# Mutations in an antibody Fv against a CBM-cenC domain-containing protein

The site on this CBM-cenC domain-containing protein from Xanthomonadales posed a mixed chemical problem. Hydrophobic side chains lay among charged ones, beside a glycine-rich stretch that offered mostly backbone. An antibody had to cover the nonpolar surface without leaving buried polar groups unpaired. All structures and binding outcomes described here were computed, not measured.

Target sequence: MRYSILLAVTLTCFAANPASAQYTSSRGAEINPYIWGVPKGWTTGGNAELRYGTVIGGIPGGKRAALLLQARGMAENDFGTLMQSISADAYLGRRVRLSAMVSADSNLAANRIALWMRVNDASGRVAAIDDMETRSIPAGQGWQRQEVVLDVPNGAASITFGILLTGSPKGHCCGIVKVSDFKLDIVGNDVPTTAPPLESLPRSPVNLDFSQL

Starting Fv: VH: DVQLQESGPSLVKPSQTLSLTCSVTGDSSTNYYWSWIRKFPGNRLEYMGFVSQDGETYYNPSLKSRISITRDTSKNQYYLDLNSVTTEDTATYYCANLDLDYWGQGTLVTVSA VL: DIVLTQSPATLSVTPGNSVSLSCRASQSVNIFLHWYQQKSHESPRLLIKYADMLVSGIPSRFSGSGSGTDFTLSINSVETEDFGMYFCQQDNGDFWTFGGGTKLEIK

Predicted complex (target, then binder):
């Protein structure tokens, strides 16, 4: 039985509209260069705070990387994510591949590191999801291309995607995940999907006498 | 585990091309970028550049006119060519991954007449 | 390009004492500063990454601190296996550079 920790995460996007900009503090002071911020157009999620930033580096030649910094221990079921949500309109009825180059710190070997994508319908119900639960991105093995492939049904309203980092069984600290070169592509049916099927409800009751543990 | 081993000539004459091979053994599916670094006799380290599995390269601007880094993914080997060497190219040459957290043993190349 | 200046060039210490090694960047590298140890006839070994994150398997007597332009590697109670060269390295900019090194030697 498979449960995604993202199934309970509601879409909480702060839209960058004029009213939101009006609530931003205008201090006039220069930003401390050691303060990390959320990359423009992205938002954060999860039940555990990570620090986020961008840097030119990790791949020389002017490429930029987004960073997820685990700055303190996180419990195994805690996670943080850097994500964005888009309208599904351009992708309806298509197979869609999310890909990125990812490099994860060797200190994160006991953590789960994953690209993820979730498709929601107009009622907010999850229509498709893959968060790499059984195929975590390896830590300490350099940059690797990672991908998630889902079908976007015609009833879809939104696609949410990103990268996540969980805690570890013993709350081990700490490390950085770098991600670069995000792409969201329409692909043909010759490219297999990467998610297991969503678990369906059983057709009848199970374990009513509690004989199975 | 991934293992890195540099190989090539230990002596090269001025004006010739220095050519080295990095042989990678172990699980190569995790090795998208490969770097070359050198250490001069005075303990100065210099990042030389990288090649990716797709053939993308980046070269240190100070070497750009003389350096070529290539790969043969079927042999899991990566190559350094440095043209028109001088005695100032005498150094120990290392291959490493892009994040520089694992390195080969290094090979000393002396450029001498 | 970002120049990393390490000081002192040589540091003599009696085993059991503690030391601090300095690395100063010509412009901010944020936290993207890493420390390596290199003993004679060995390859560089990563000790500290991202200024203060100890690499798995490195003894806890090693620690790092700093951000921006000023960074310190500290060794509490130096042991005989700690003697050798120490380098800082930055990967914040388009060009990756190393410091000139500090030689840690027995007093």
């Amino acid at each position: 039985m498979r449960y995604s920790i993202l199934l309970a995460v509601t879409l909480t996007c702060f839209a960058a509209n004029p009213a939101s900009a009006q609530y931003t503090s205008s201090r006039g002071a220069e930003i401390n260069p050691y303060i990390w911020g959320v990359p423009k157009g992205w938002t954060t999620g999860g039940n555990a705070e990570l620090r986020y930033g961008t840097v030119i580096g990790g791949i020389p030649g002017g490429k930029r990387a987004a960073l997820l910094l685990q700055a303190r221990g996180m419990a195994e079921n805690d996670f943080g994510t850097l994500m964005q949500s888009i309208s599904a309109d351009a992708y309806l009825g298509r197979r869609v591949r999310l890909s990125a180059m990812v490099s994860a710190d060797s200190n994160l070997a006991a953590n789960r590191i994953a690209l993820w994508m979730r498709v929601n319908d107009a009622s907010g119900r999850v229509a498709a999801i893959d968060d790499m639960e059984t195929r975590s991105i390896p830590a300490g093995q350099g940059w690797q291309r990672q991908e998630v492939v889902l079908d976007v049904p015609n009833g879809a309203a939104s696609i949410t995607f990103g990268i996540l980092l969980t805690g570890s069984p013993k709350g081990h600290c700490c490390g950085i995940v770098k991600v670069s070169d995000f792409k969201l592509d329409i692909v043909g049916n010759d490219v297999p999907t990467t998610a297991p099927p969503l678990e369906s409800l059983p057709r009848s009751p199970v374990n009513l006498d509690f004989s199975q543990l | 585990d991934v293992q890195l081993q540099e190989s090539g000539p230990s002596l090269v004459k001025p004006s010739q091309t220095l050519s080295l091979t990095c042989s990678v053994t172990g699980d190569s599916s995790t090795n998208y970028y490969w770097s070359w670094i050198r250490k001069f006799p005075g303990n100065r380290l210099e990042y030389m550049g990288f090649v990716s599995q797709d053939g993308e390269t980046y070269y240190n601007p100070s070497l750009k006119s003389r350096i070529s880094i290539t790969r043969d993914t079927s042999k899991n080997q990566y190559y350094l060519d440095l043209n028109s060497v001088t005695t100032e190219d005498t150094a120990t040459y290392y291959c490493a991954n892009l994040d520089l957290d694992y390195w080969g043993q290094g090979t000393l190349v002396t450029v001498s007449a | 390009d970002i120049v990393l200046t390490q000081s002192p060039a040589t540091l003599s210490v009696t085993p059991g004492n503690s030391v601090s090694l300095s690395c100063r960047a010509s412009q901010s590298v944020n936290i993207f500063l890493h420390w390596y140890q290199q003993k004679s006839h060995e390859s560089p070994r990563l000790l500290i990454k991202y200024a203060d994150m100890l690499v798995s398997g490195i003894p806890s007597r090693f620690s790092g601190s700093g951000s921006g332009t000023d960074f310190t590697l500290s060794i509490n109670s130096v042991e005989t296996e700690d003697f050798g060269m120490y380098f800082c390295q930055q990967d914040n900019g388009d060009f990756w550079t190393f410091g000139g090194g500090t030689k840690l030697e027995i007093k």

Residues are numbered sequentially along each chain, without an antibody numbering scheme. Each variant was compared with the parent sequence, meaning the best design up to that point.

## Heavy-chain Thr30Phe and light-chain Asn92Asp/Asp94Phe

Heavy-chain Thr30Phe with light-chain Asn92Asp/Asp94Phe was predicted to weaken binding greatly. In CDR-L3, Asp94 had hydrogen-bonded to the backbone of target Gly61 and Gly62, whereas phenylalanine only rested against Gly62. Asp92 gained a backbone hydrogen bond with target Gly58, and Phe30 in CDR-H1 remained peripheral. Losing a polar partner for the glycine loop may have been costly, but no mutation was tested alone.

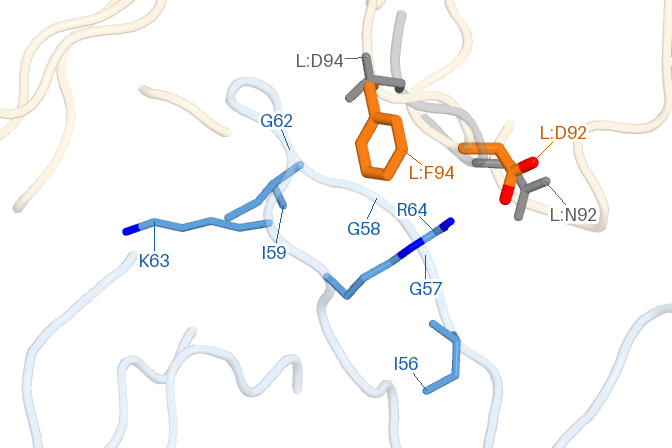
Light-chain Asp94Phe and Asn92Asp are shown near target Gly58, Gly62 and Lys63, with old side chains gray, new ones orange and target residues blue. These views use one predicted model apiece and draw its polar contacts as dashes; the discussion ignores those that don't recur across predictions.

## Light-chain Tyr50Phe/Ser56Gly

With light-chain Tyr50Phe/Ser56Gly, both in CDR-L2, predicted affinity decreased sharply. Tyr50 had lain against target Asp105 and Ile176, while Phe50 lay against Leu67 and Ile176. Gly56 lost a faint contact with target Asn107. The tyrosine hydroxyl may have suited this partly charged surface, although the glycine could also have contributed.

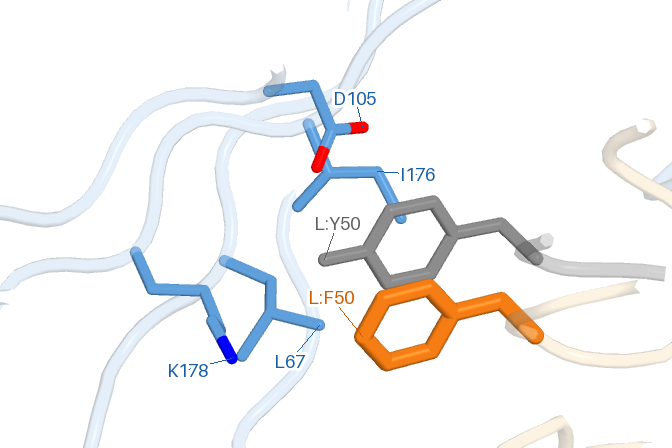
Light-chain Tyr50Phe is shown with target Leu67, Asp105, Ile176 and Lys178.

## Heavy-chain Thr30Val/Tyr58Ile/Leu98Lys

Heavy-chain Thr30Val/Tyr58Ile/Leu98Lys was expected to hurt binding severely, and the variant could not be placed reliably on the target. In the parent, Thr30 had only grazed target Gln144, but Tyr58 in CDR-H2 had covered Pro60 and Gly61, and Leu98 in CDR-H3 had contacted Ile59 and Trp143. Removing a ring and putting a charge against hydrophobic surface were both plausible causes.

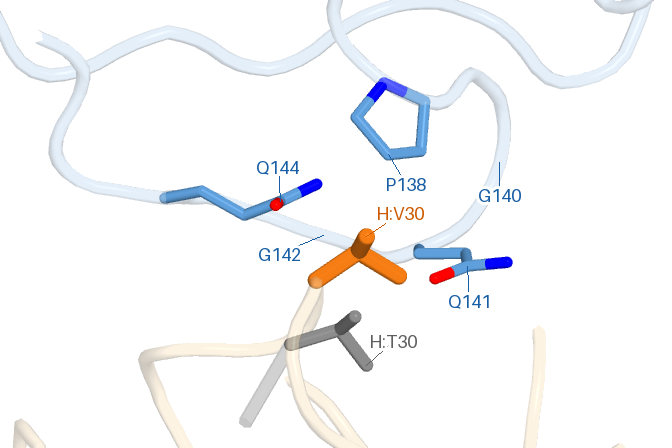
Heavy-chain Thr30Val is overlaid on the parent's pose near target Gln141, Gly142 and Gln144.

## Light-chain Asn30Gly/Tyr50Trp

Light-chain Asn30Gly/Tyr50Trp also produced a large decrease in predicted affinity, with no dependable binding geometry. Asn30 in CDR-L1 had made only marginal contact with target Trp36. The bulkier indole may have fitted poorly in Tyr50's place beside target Asp105 and Ile176, or glycine may have loosened CDR-L1.

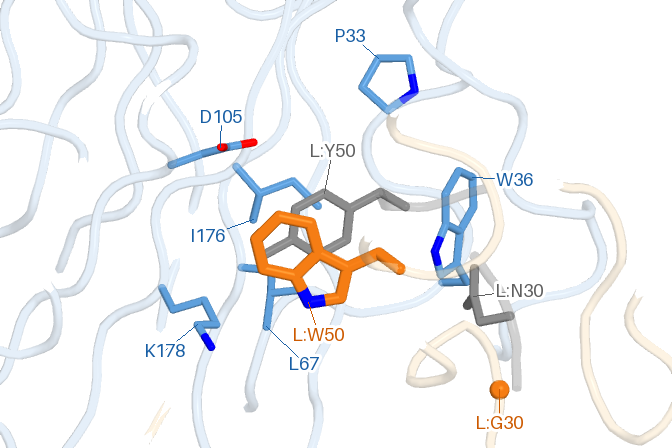
Light-chain Tyr50Trp and Asn30Gly are shown with target Trp36, Asp105, Ile176 and Lys178.

## Light-chain Ser56Tyr/Gly93Arg

Light-chain Ser56Tyr/Gly93Arg left predicted affinity essentially unchanged, and the starting sequence remained the parent. Tyr56 brushed target Asn107 as serine had, while Arg93 gave up glycine's slight contact with target Ile56 and Gly57. Both positions apparently had room for large side chains but little use for them.

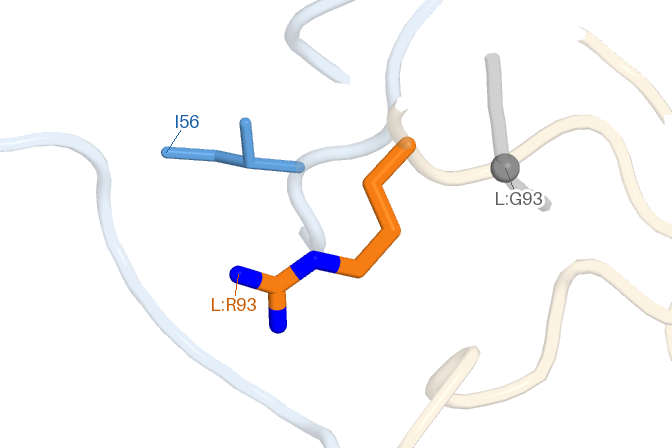
Light-chain Gly93Arg is shown beside target Ile56.

## Heavy-chain Ser28Gly/Asn31Ser

Heavy-chain Ser28Gly/Asn31Ser was predicted to strengthen binding, and the variant became the parent sequence. Asn31 had scarcely reached target Gln141, but Ser31 hydrogen-bonded to the backbone of Trp143. Gly28 came into light contact with target Gln141, where serine had had no stable partner, and neighboring Thr30 gained a backbone hydrogen bond to Gln144. Together, the smaller residues probably let CDR-H1 settle closer to the target.

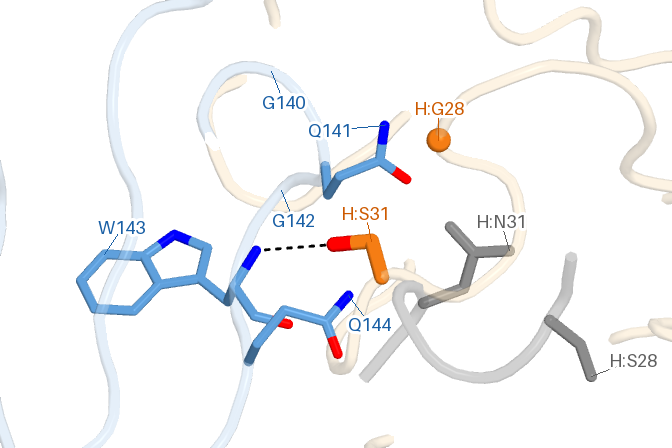
Heavy-chain Asn31Ser and Ser28Gly are shown along target Gly140 to Gln144.

## Heavy-chain Tyr33Arg/Asp54Tyr and light-chain Phe32Tyr

Combining heavy-chain Tyr33Arg/Asp54Tyr with light-chain Phe32Tyr was predicted to weaken binding drastically, and left the pose uncertain. Tyr33 had contacted target Trp143 and hydrogen-bonded to Lys63, while Asp54 in CDR-H2 had formed a salt bridge with Arg145. Phe32 had covered target Val55, Ile56, Gly57 and Leu67. Adding a cation near lysine, removing an acid near arginine and introducing a hydroxyl at a nonpolar patch could each have hurt.

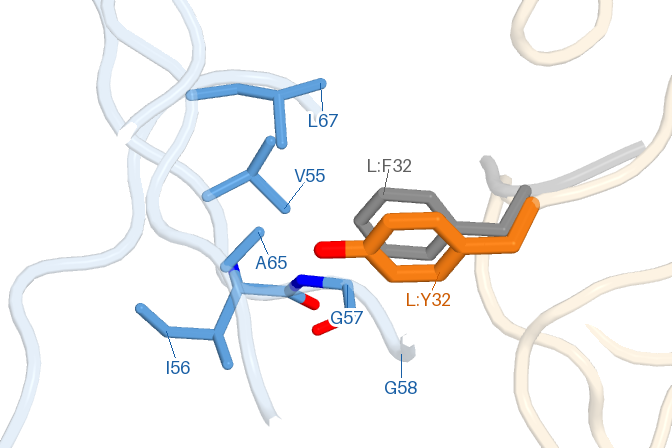
Light-chain Phe32Tyr is overlaid on the parent's pose with target Val55, Ile56, Gly57 and Leu67.

## Light-chain Asp91Glu

Light-chain Asp91Glu made no appreciable difference to predicted binding and was not adopted at this step. Either acid in this CDR-L3 position only skimmed target Gly58, so the extra methylene seemed to add little.

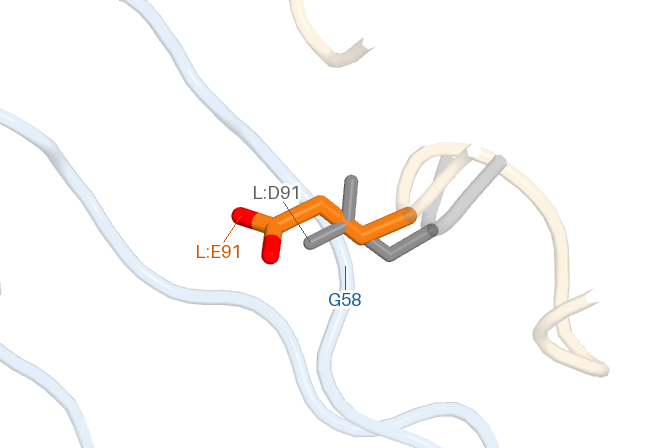
Light-chain Asp91Glu is shown beside target Gly58.

## Light-chain Lys49His/Asp91Glu/Asn92Gln

Predicted affinity increased with light-chain Lys49His/Asp91Glu/Asn92Gln, and all three mutations were carried forward. At framework position 49, a salt bridge to target Asp105 gave way to a slight contact. Glu91 still skimmed target Gly58, and Gln92 kept only a faint contact with Ile56. Elsewhere, light-chain Met53 gained packing against target Cys174 and Gly175, while heavy-chain Thr30 lost its backbone hydrogen bond to Gln144. These contacts did not clearly explain the gain, and Asp91Glu alone had been neutral.

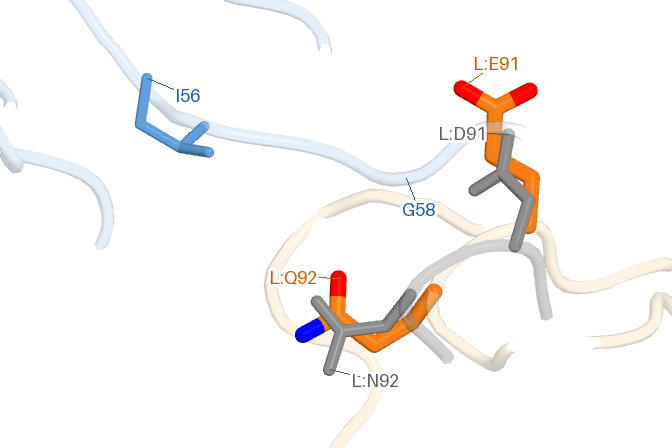
Light-chain Asn92Gln and Asp91Glu are shown with target Ile56 and Gly58.

## Heavy-chain Tyr33Ile and light-chain Asn30Arg

Heavy-chain Tyr33Ile plus light-chain Asn30Arg was expected to hurt binding substantially. Ile33 lost tyrosine's contacts with target Lys63 and Trp143 and hardly reached Ile59. Heavy-chain Gly28, Tyr32 and Asp54 also lost polar interactions with target Gln141 or Arg145. Arg30 traded packing against target Ile35 for a hydrogen bond to the Ile56 backbone. The pattern suggested that Tyr33 helped seat the heavy chain, although its role was not isolated.

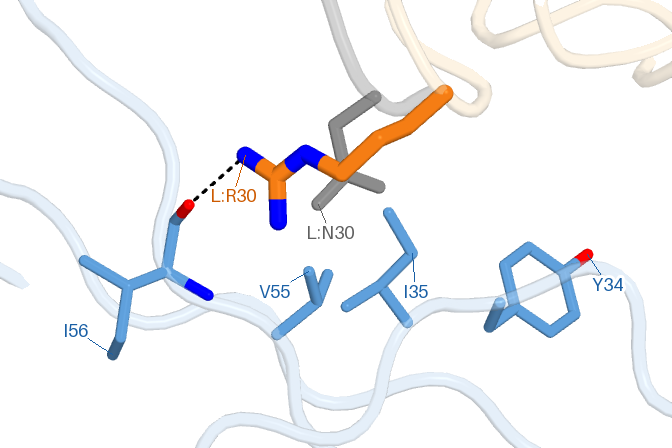
Light-chain Asn30Arg is shown with target Tyr34, Ile35, Val55 and Ile56.

## Heavy-chain Tyr32Met

Predicted binding held roughly steady with heavy-chain Tyr32Met, and the parent was retained. Methionine preserved this CDR-H1 position's packing against target Met101 and Trp143 and its backbone hydrogen bond with Trp143. The hydrogen bond to target Arg145 disappeared, while Ser31 gained contact with Gly142. Nonpolar coverage therefore appeared to matter more here than the ring or hydroxyl.

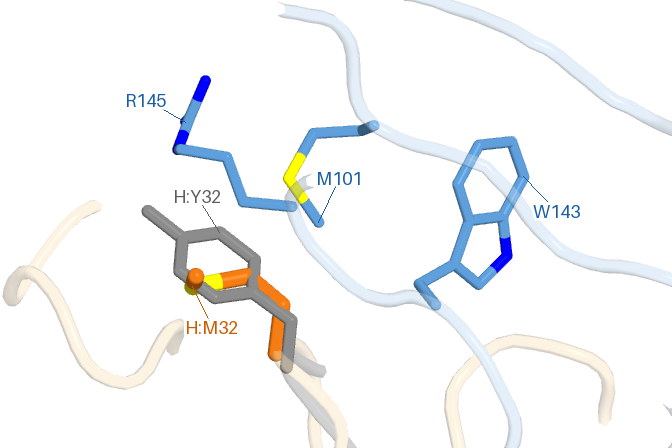
Heavy-chain Tyr32Met is shown with target Met101, Trp143 and Arg145.

## Heavy-chain Glu56Pro/Tyr58Thr/Asp99Ile

Heavy-chain Glu56Pro/Tyr58Thr/Asp99Ile caused a steep fall in predicted affinity and gave no trustworthy pose. Glu56 in CDR-H2 had paired with target Lys63, and Tyr58 had covered Pro60 and Gly61. Asp99 in CDR-H3 had formed a salt bridge with target Lys178 and hydrogen bonds to Ser103 and Trp143. Both acids and the ring were removed at once, so their contributions could not be separated.

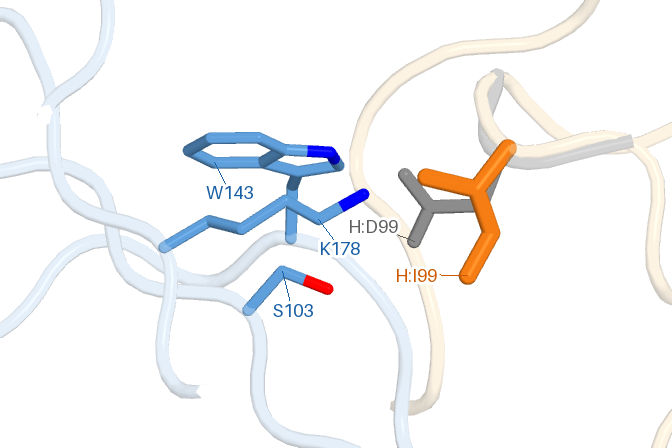
Heavy-chain Asp99Ile is overlaid on the parent's pose with target Ser103, Trp143 and Lys178.

## Light-chain Phe32Leu

Light-chain Phe32Leu was predicted to strengthen binding and entered the parent sequence. Leucine retained packing against target Val55 and Gly57 but gave up Ile56 and Leu67. Light-chain Glu91 gained a backbone hydrogen bond with target Gly58, while heavy-chain Tyr32 lost its bond to Arg145. The smaller hydrophobic side chain may have allowed CDR-L3 to approach the target backbone more closely.

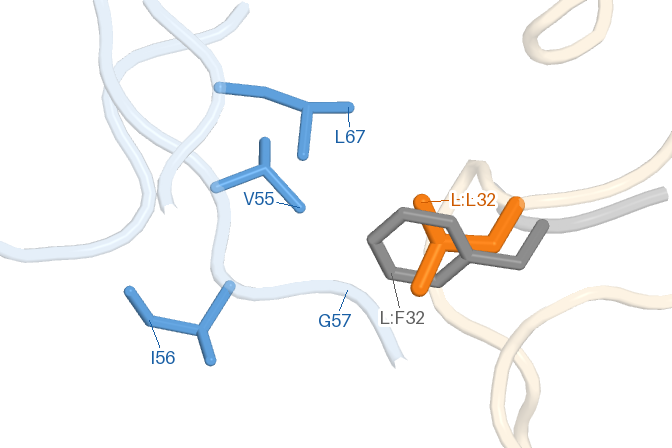
Light-chain Phe32Leu is shown with target Val55, Ile56, Gly57 and Leu67.

## Heavy-chain Thr30Gln and light-chain Met53Gln

Heavy-chain Thr30Gln with light-chain Met53Gln was expected neither to help nor to hurt appreciably, and was not kept. Gln30 lost threonine's hydrogen bond to target Gln144. In CDR-L2, Gln53 retained contact with target Ile176 but lost Leu69 and Cys174. New packing of light-chain His49 against target Ile176, and of Glu91 against Gly58, may have compensated.

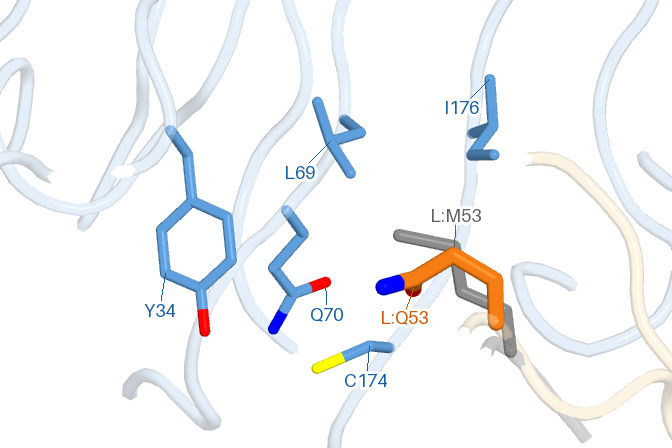
Light-chain Met53Gln is shown with target Leu69, Cys174 and Ile176.

## The final design

The best design carried heavy-chain Ser28Gly/Asn31Ser and light-chain Phe32Leu/Lys49His/Asp91Glu/Asn92Gln. It was predicted to bind far more strongly than the starting Fv, with a confidently modelled interface.

Final Fv: VH: DVQLQESGPSLVKPSQTLSLTCSVTGDGSTSYYWSWIRKFPGNRLEYMGFVSQDGETYYNPSLKSRISITRDTSKNQYYLDLNSVTTEDTATYYCANLDLDYWGQGTLVTVSA VL: DIVLTQSPATLSVTPGNSVSLSCRASQSVNILLHWYQQKSHESPRLLIHYADMLVSGIPSRFSGSGSGTDFTLSINSVETEDFGMYFCQQEQGDFWTFGGGTKLEIK

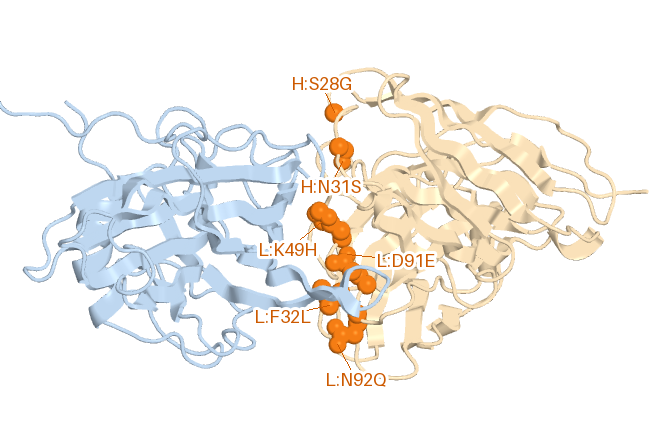
The final complex is shown with the target in pale blue, the Fv in pale orange and the mutated side chains as orange spheres.

## What the predictions favored

The predictions favored close backbone contact, with small residues at heavy-chain positions 28 and 31 beside target Gln141 and Trp143, and leucine over phenylalanine at light-chain position 32 beside Val55 and Gly57. Light-chain Glu91 and Asp94 made backbone hydrogen bonds to the glycine-rich stretch, and His49 hydrogen-bonded to target Asp105 without needing a salt bridge.

Hydrophobic coverage of target Trp143 came from heavy-chain Tyr33, Leu98 and position 32, where tyrosine or methionine served. Heavy-chain Phe50 and Tyr58 and light-chain Trp96 surrounded target Pro60, while light-chain Tyr50 covered Leu67 and Ile176 and hydrogen-bonded to Lys178. The heavy-chain acids Asp54, Glu56 and Asp99 paired with target Arg145, Lys63 and Lys178, respectively.

The predictions disfavored removing those acids, replacing heavy-chain Tyr33, Tyr58 or light-chain Tyr50, making heavy-chain position 98 charged, and exchanging light-chain Asp94 for an aromatic residue. Each of these cautions rested on combined mutations, so the individual costs remained uncertain.